Minibinder design against a winged helix-turn-helix protein

The target is a winged helix-turn-helix domain-containing protein from Halalkalirubrum salinum, and the sequence used may be just one domain of it.

Target: MASRPRSLADTGARDPDTATQQVFDALADTDSRLILGATETAMTAAEIAEACSIPLSTTYRKIDRLVETPLLEERTRFDADGDHCSEYVASVESLSIEFDTSGAAVELEMNGADSLAGLLGGPAAASAD

The starting binder has 63 residues: SMSIEMLEAMIARLESMLKRVEEYQKENKDQKGIAKLAEALIKALRSIIKDYKKMLKKMKARQ

Computed backbone of the complex, before any changes:
């Protein structure tokens, strides 16, 4: 197969086992799942906090963890005054996880036809009630 | 937006996956790296299932 899913090691992660652990830790966190579900298009931290109903300080902490993973991408936008503004966008369409006798692997599909945000963030968007 | 039937099917699928990962963890408990990664995935699946069940309870209460 010419186009196999990428492993976490292929994403530039420092240590594959640590990168996999960080992804699973993020998926275990309701706020992080809400953020991933909201960021189908690039958003600032303030926009994310408002959309997810998460305090801004908490939003920054979750974003800091998420950008250490392949799940969330930070983009820097410069304005005419030389100031910059960070925006964040979910950058993985889906995850597949395989366990076998050689160990565990997490395989990522990059942006495509289906939204990872929809798959991971379905009912999580309502769980904040 | 999910229907009650879709949500029930998703929960059942996630619980089946959780059971398989728990069995895998037991079979590999002596391999610390595998066991630790499986534990993290189990925590993620449990959190997701909990949120889905909370939503299901709310949707059924609105009927």
């Amino acid at each position: 197969m010419a186009s196999r899913p990428r492993s976490l090691a292929d994403t530039g992660a420092r240590d594959p086992d640590t990168a996999t652990q960080q992804v699973f830790d993020a998926l275990a966190d309701t706020d992080s799942r809400l953020i991933l579900g909201a960021t189908e298009t690039a958003m600032t931290a303030a926009e994310i906090a408002e959309a997810c109903s998460i305090p801004l300080s908490t939003t920054y902490r979750k974003i800091d963890r998420l950008v250490e993973t392949p799940l969330l991408e930070e983009r820097t936008r410069f304005d005419a005054d030389g100031d910059h503004c960070s925006e964040y966008v979910a950058s993985v369409e889906s995850l597949s996880i395989e366990f076998d006798t050689s160990g565990a692997a997490v395989e990522l599909e990059m942006n495509g036809a289906d939204s990872l945000a929809g798959l991971l963030g379905g009912p999580a968007a309502a769980s904040a009630d | 937006s999910m229907s009650i039937e879709m949500l029930e099917a998703m929960i059942a699928r996630l619980e089946s996956m959780l059971k398989r990962v728990e069995e895998y963890q037991k079979e590999n408990k002596d391999q610390k790296g595998i066991a630790k990664l499986a534990e993290a995935l189990i925590k993620a699946l449990r959190s997701i299932i909990k949120d889905y069940k909370k939503m299901l309870k709310k949707m059924k209460a609105r009927q």

The site combines a helical stretch of the target, from D17 to R33, with the strands and turn from I97 to A104. It offers hydrophobic side chains (F24, L27, I97, F99) alongside polar and charged ones. The binder's second helix makes most of the starting contacts. All structures and binding effects described here are inferred by computation, not observed. Mutations always refer to the binder, and the starting sequence is the first lead.

Design 1. L37->F + A40->G + D51->E is predicted to impair binding severely. No reliable complex emerges. In the lead, L37 lies against target D17, T20 and Q21, A40 meets target F24, and D51 bonds to target T30 and R33. A bulkier ring, a helix-weakening glycine or a longer acid could each disturb these contacts.

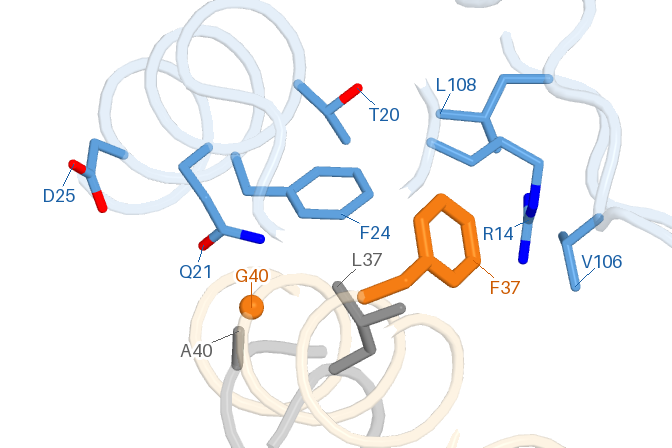
L37->F and A40->G near target T20, Q21 and F24, with old side chains gray, new ones orange and target residues blue. These views use one predicted model apiece and draw its polar contacts as dashes; a bond that most other predictions lack is treated as absent in the text.

Design 2. G33->R + K43->R + Y52->L is a better predicted binder than the current lead. Position 33, previously without a stable contact, now forms a salt bridge with target D17. R43 forms another with target D25, where lysine only grazed target A28. L52 lightly brushes target G118 and L119, and the binder repositions. Pairing with the target's acids plausibly explains the gain, though no mutation is isolated. All three are carried forward.

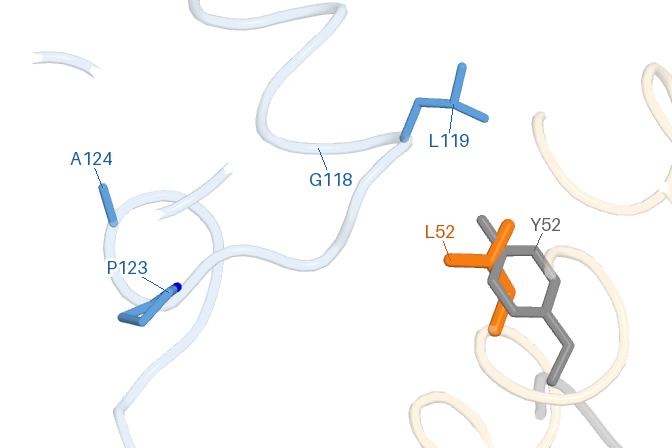
Y52->L beside target G118 and L119.

Design 3. With M2->G + R33->Q + S47->R, predicted affinity decreases sharply. The complex cannot be modelled with confidence. Glutamine lacks the charge to pair with target D17, and glycine removes the side chain that met target G118. S47 hydrogen-bonds to the target's A28 backbone and R33, so arginine here would probably bring bulk and like charge against that target arginine.

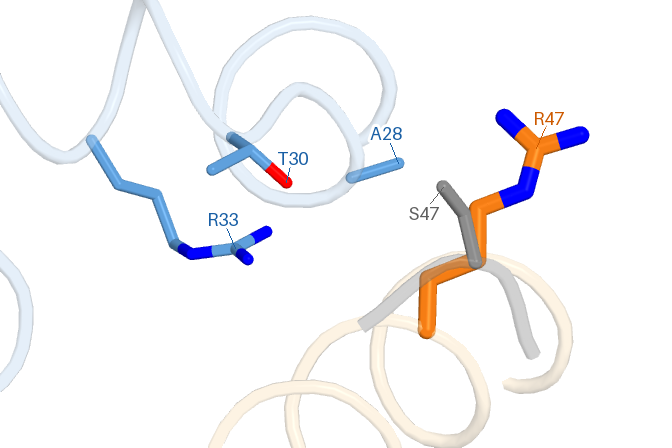
S47->R near target A28, T30 and R33.

Design 4. S1->L + A44->F + R62->H is a much poorer predicted binder. It has no dependable docking arrangement. Of the replaced residues, only A44 holds a steady contact, sitting against target L27 and A28. That makes phenylalanine the main suspect, as a ring may not fit where a methyl group does.

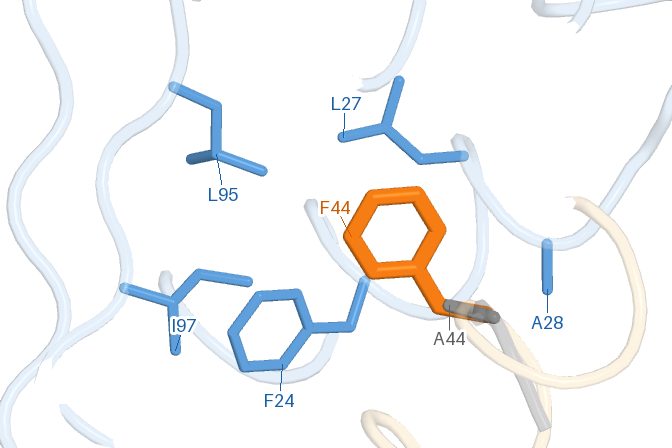
A44->F among target F24, L27 and A28.

Design 5. Predicted affinity decreases with L41->G + I48->L + L52->N. L41 spans target F24, I97 and F99, whereas glycine keeps only a faint touch on F24. L48 retains contact with target R33 and adds L119, while N52 just skims L119. The binder moves, and its S47 loses a backbone hydrogen bond to target R33. The lost hydrophobic contact at 41 likely outweighs anything gained at 48.

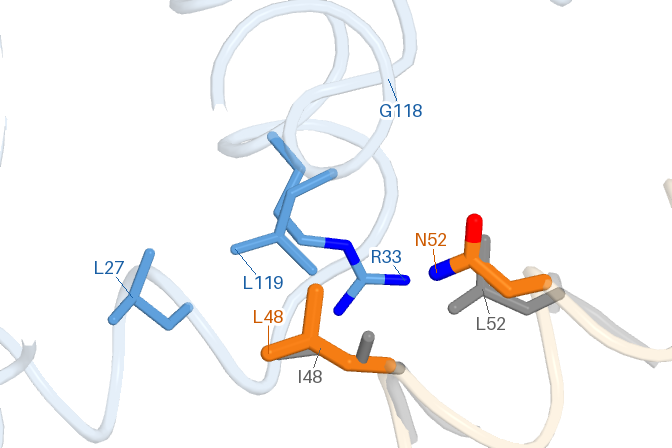
I48->L and L52->N near target L27, R33 and L119.

Design 6. A44->W + D51->Q + R62->N is predicted to impair binding greatly. No credible bound structure results. Tryptophan probably crowds target L27 and A28, and neutral glutamine cannot keep the salt bridge that D51 makes with target R33. Either could suffice; binder R62 had no stable contact to lose.

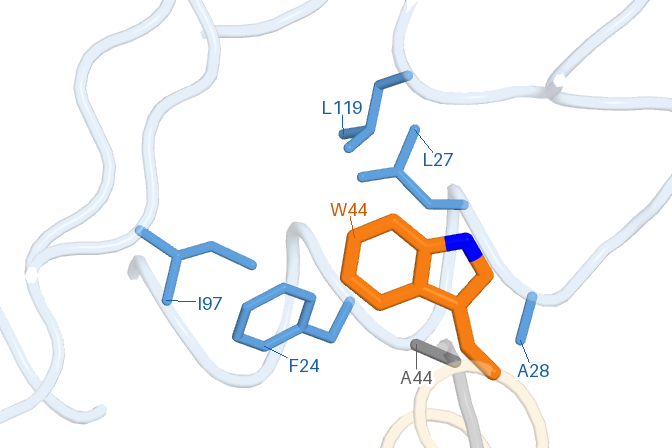
A44->W among target F24, L27 and A28.

Design 7. A44->N + M55->D + R62->F makes a far poorer predicted binder. Its placement is uncertain. Asparagine puts a larger, polar group where alanine met the nonpolar side chains of target L27 and A28. Aspartate replaces a methionine resting against target G121. Both changes may bury polar atoms without suitable partners.

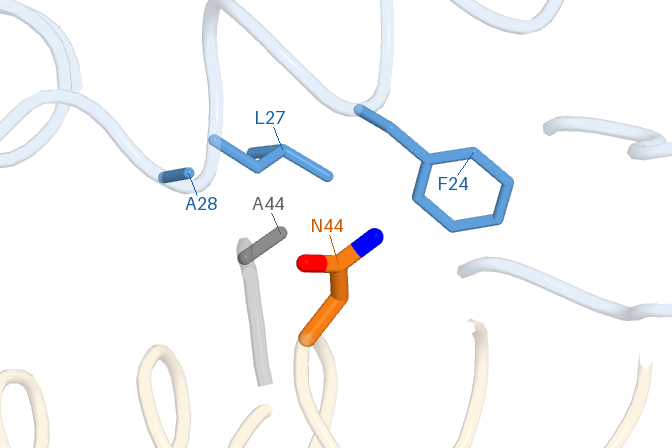
A44->N beside target F24, L27 and A28.

Design 8. K36->R + L37->V + K58->E is predicted to impair binding. R36 turns a marginal contact with target Q21 into a hydrogen bond. V37 keeps target D17 but trades T20 and Q21 for F24 and A104, and position 58 stays off the interface. Valine is shorter and less suited to helices than leucine, which may cost more than the new bond supplies.

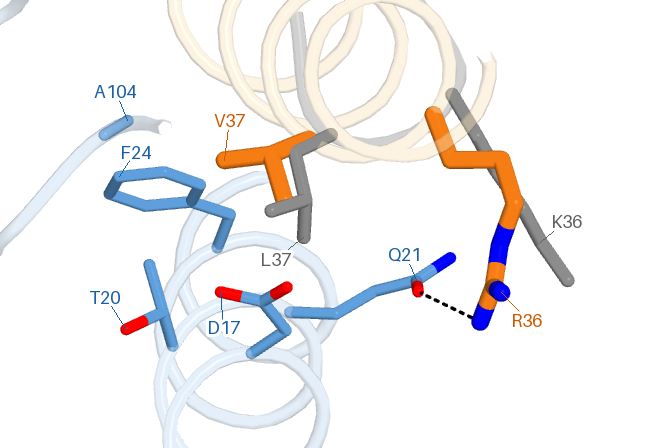
L37->V and K36->R near target D17, T20, Q21 and F24.

Design 9. For L41->A + A44->G + R62->K, predicted affinity decreases steeply. A41 still meets target F24 but no longer reaches I97 or F99. G44 loses target L27 and only grazes F24 and A28. As the binder shifts, its L37 leaves target Q21 and its S47 loses the backbone hydrogen bond to target R33. Trimming both side chains seems to hollow out the hydrophobic center.

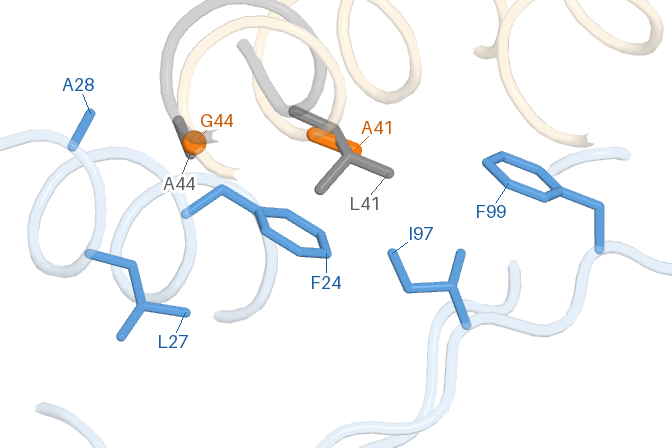
L41->A and A44->G facing target F24, L27, A28, I97 and F99.

Design 10. R33->G + I34->R + I48->D is a much poorer predicted binder. No trustworthy complex forms in the model. Glycine gives up the salt bridge to target D17, though the starting binder docked without it. Arginine replaces a slight contact with target G103. I48 lies against target R33, and aspartate, despite its complementary charge, may be a poor substitute for that nonpolar surface.

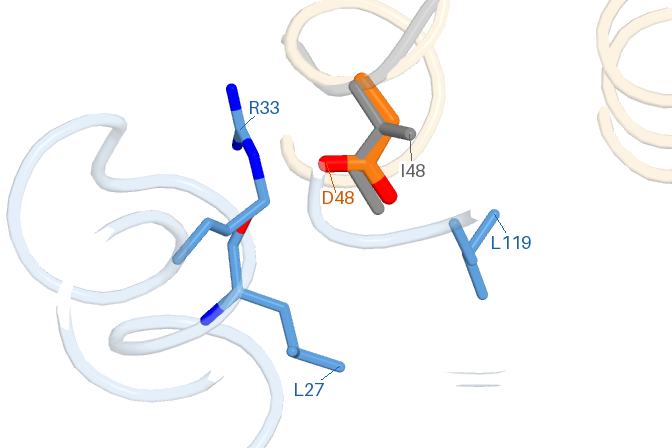
I48->D near target L27, R33 and L119, with the variant overlaid on the earlier design's pose.

Design 11. A38->L + I48->D + M55->F is predicted to impair binding heavily. The binding geometry is again unresolved. The mutations add bulk at 38, which had no steady contact, and at 55, beside target G121. Sharing I48->D with design 10 strengthens the suspicion that a charge is unwelcome there, without proving it.

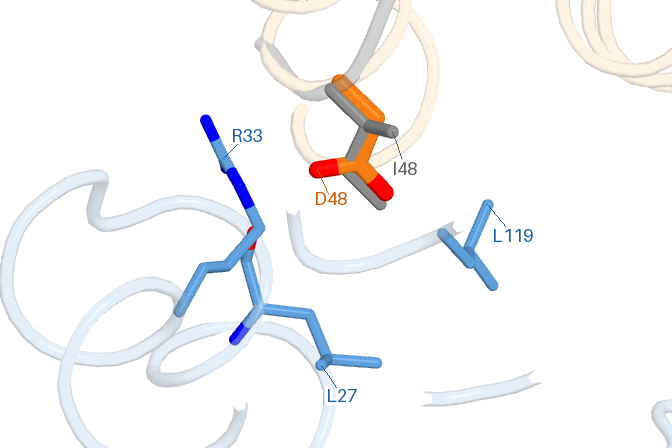
I48->D beside target L27, R33 and L119, with this variant superposed on the earlier design's pose.

Design 12. Y24->F + R33->Y + A44->M gives a poorer predicted binder. Phenylalanine keeps contact with target F99 but lacks the hydroxyl for tyrosine's hydrogen bonds to the target backbone at D100 and G103. Y33 loses the salt bridge, merely brushing target D17 and G103. M44 meets target F24, L27 and A28 in a shifted complex. Flexible methionine thus seems to find room, and the lost polar bonds could account for the decline.

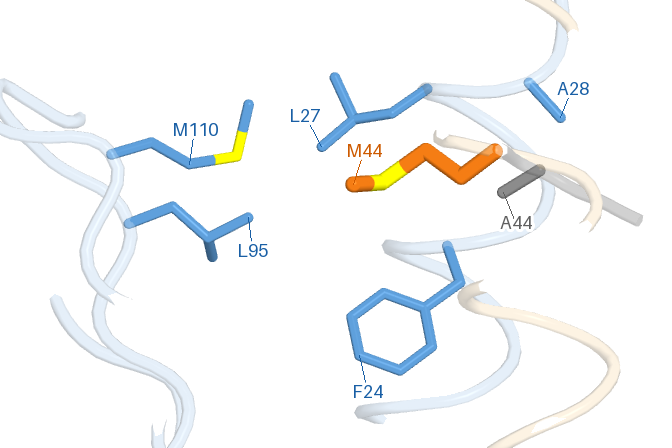
A44->M among target F24, L27 and A28.

Design 13. Y24->S + K36->E + I48->F causes a large decrease in predicted affinity. Serine loses tyrosine's hold on target F99, D100 and G103. E36 stays marginal at target Q21, F48 still meets target R33, and binder M55 picks up target G122. Losing the ring at 24 is the clearest change and the likeliest cause.

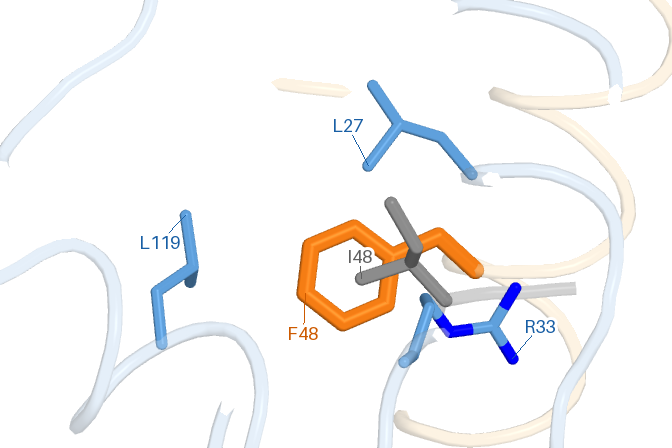
I48->F near target L27, R33 and L119.

Design 14. M10->W + S47->Y + D51->Y is predicted to impair binding drastically. The model finds no convincing fit. In the lead, M10 rests against target G118 and L119, while S47 and D51 hydrogen-bond around target A28, T30 and R33. Large rings probably cannot reproduce this close polar network, and tyrosine cannot keep D51's salt bridge.

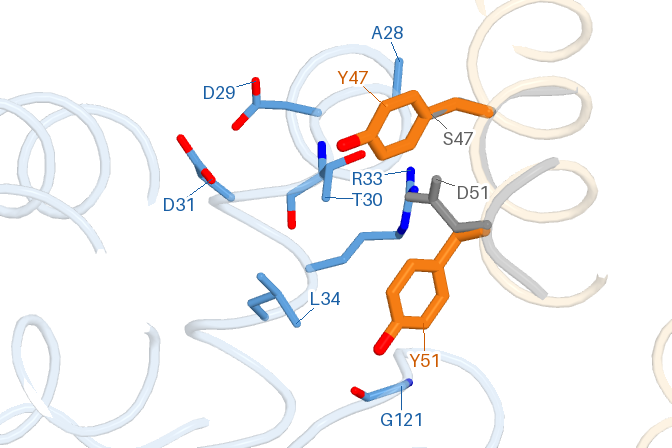
S47->Y and D51->Y near target A28, T30 and R33, with the variant placed on the earlier design's pose.

Design 15. S1->E + V21->A + Y24->W is predicted to improve binding. Tryptophan lies across target F99, D100 and G103, keeping the backbone hydrogen bond to D100 but not that to G103. A21 newly grazes target F99, and position 1 remains free. Binder R20 also gains contact with F99, and binder R33 hydrogen-bonds to the target's S102 backbone. A broad ring with a hydrogen-bond donor seems to suit this turn, perhaps helped by the smaller neighbor at 21. All three mutations enter the current lead.

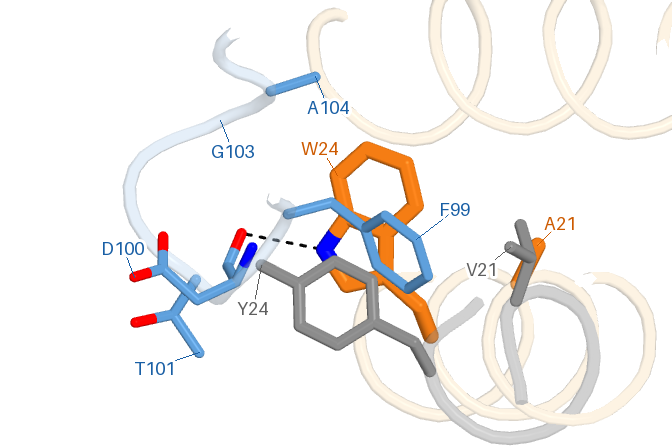
Y24->W and V21->A beside target F99, D100 and G103.

Design 16. With M10->L + I34->L + A38->Y, predicted affinity decreases greatly. Position 10 loses target L119, and 34 exchanges target T101 for weak touches on G103 and A104. Y38 reaches target F99, but the binder shifts and its W24 loses both F99 and D100, including the hydrogen bond. The new tyrosine appears to displace tryptophan from its seat.

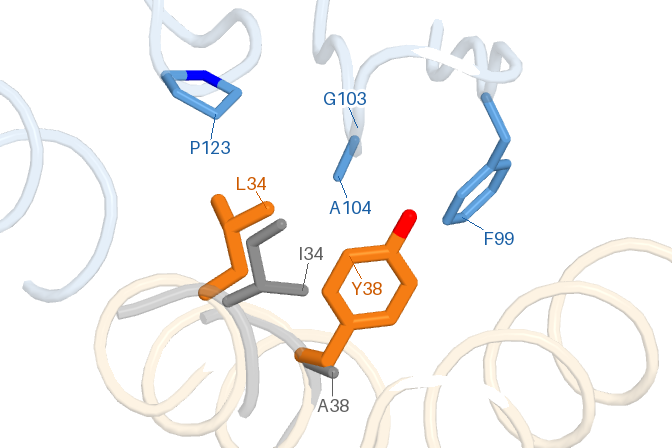
I34->L and A38->Y near target F99, G103 and A104, with the old binder overlaid on the new pose.

Design 17. M17->K + K50->R + K58->R leaves predicted affinity essentially unchanged. K17 hydrogen-bonds to the target's I97 backbone in place of methionine's light contacts with I97 and F99, possibly an even trade. Positions 50 and 58 make no stable target contact either way. The current lead stays.

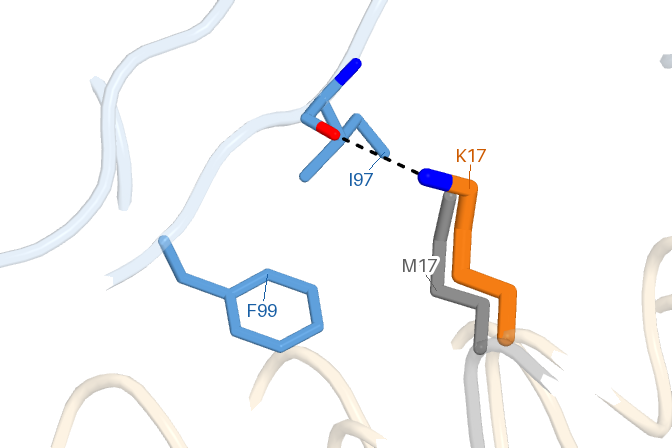
M17->K beside target I97 and F99.

The best overall is design 15, a far better predicted binder than the start, with a confidently modelled interface. It carries S1->E + V21->A + Y24->W + G33->R + K43->R + Y52->L.

Final sequence: EMSIEMLEAMIARLESMLKRAEEWQKENKDQKRIAKLAEALIRALRSIIKDLKKMLKKMKARQ

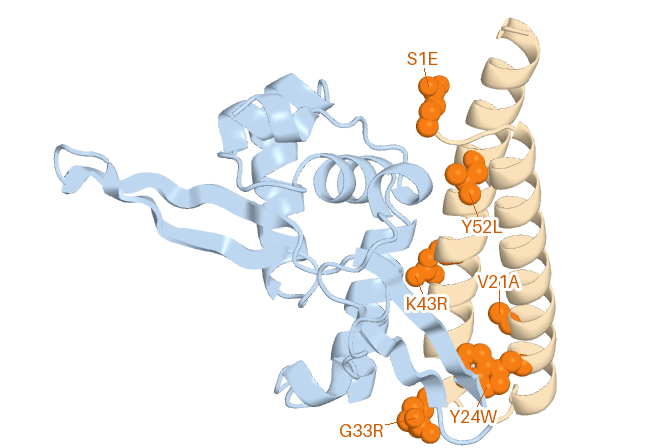
The whole final complex, with the target pale blue, the binder pale orange and side chains that differ from the start as orange spheres.

Since mutations came in groups, preferences at single positions are inferences. The predictions favor a snug hydrophobic center: binder L41 reaching target F24, I97 and F99, small alanines at 40 and 44 against the target helix, L37 by target D17 and T20, and nonpolar I48 against target R33. At binder position 24 they favor an aromatic ring that also donates a hydrogen bond, with tryptophan covering target F99 and bonding to the D100 backbone.

Around this center, they favor binder arginines at 33 and 43 to pair with target D17 and D25, and short polar side chains, S47 and D51, to engage target A28, T30 and R33. They disfavor shrinking 37 or 41, replacing alanine at 44, putting an acid at 48, adding bulk at 38, 47 or 51, and removing the ring or its donor at 24.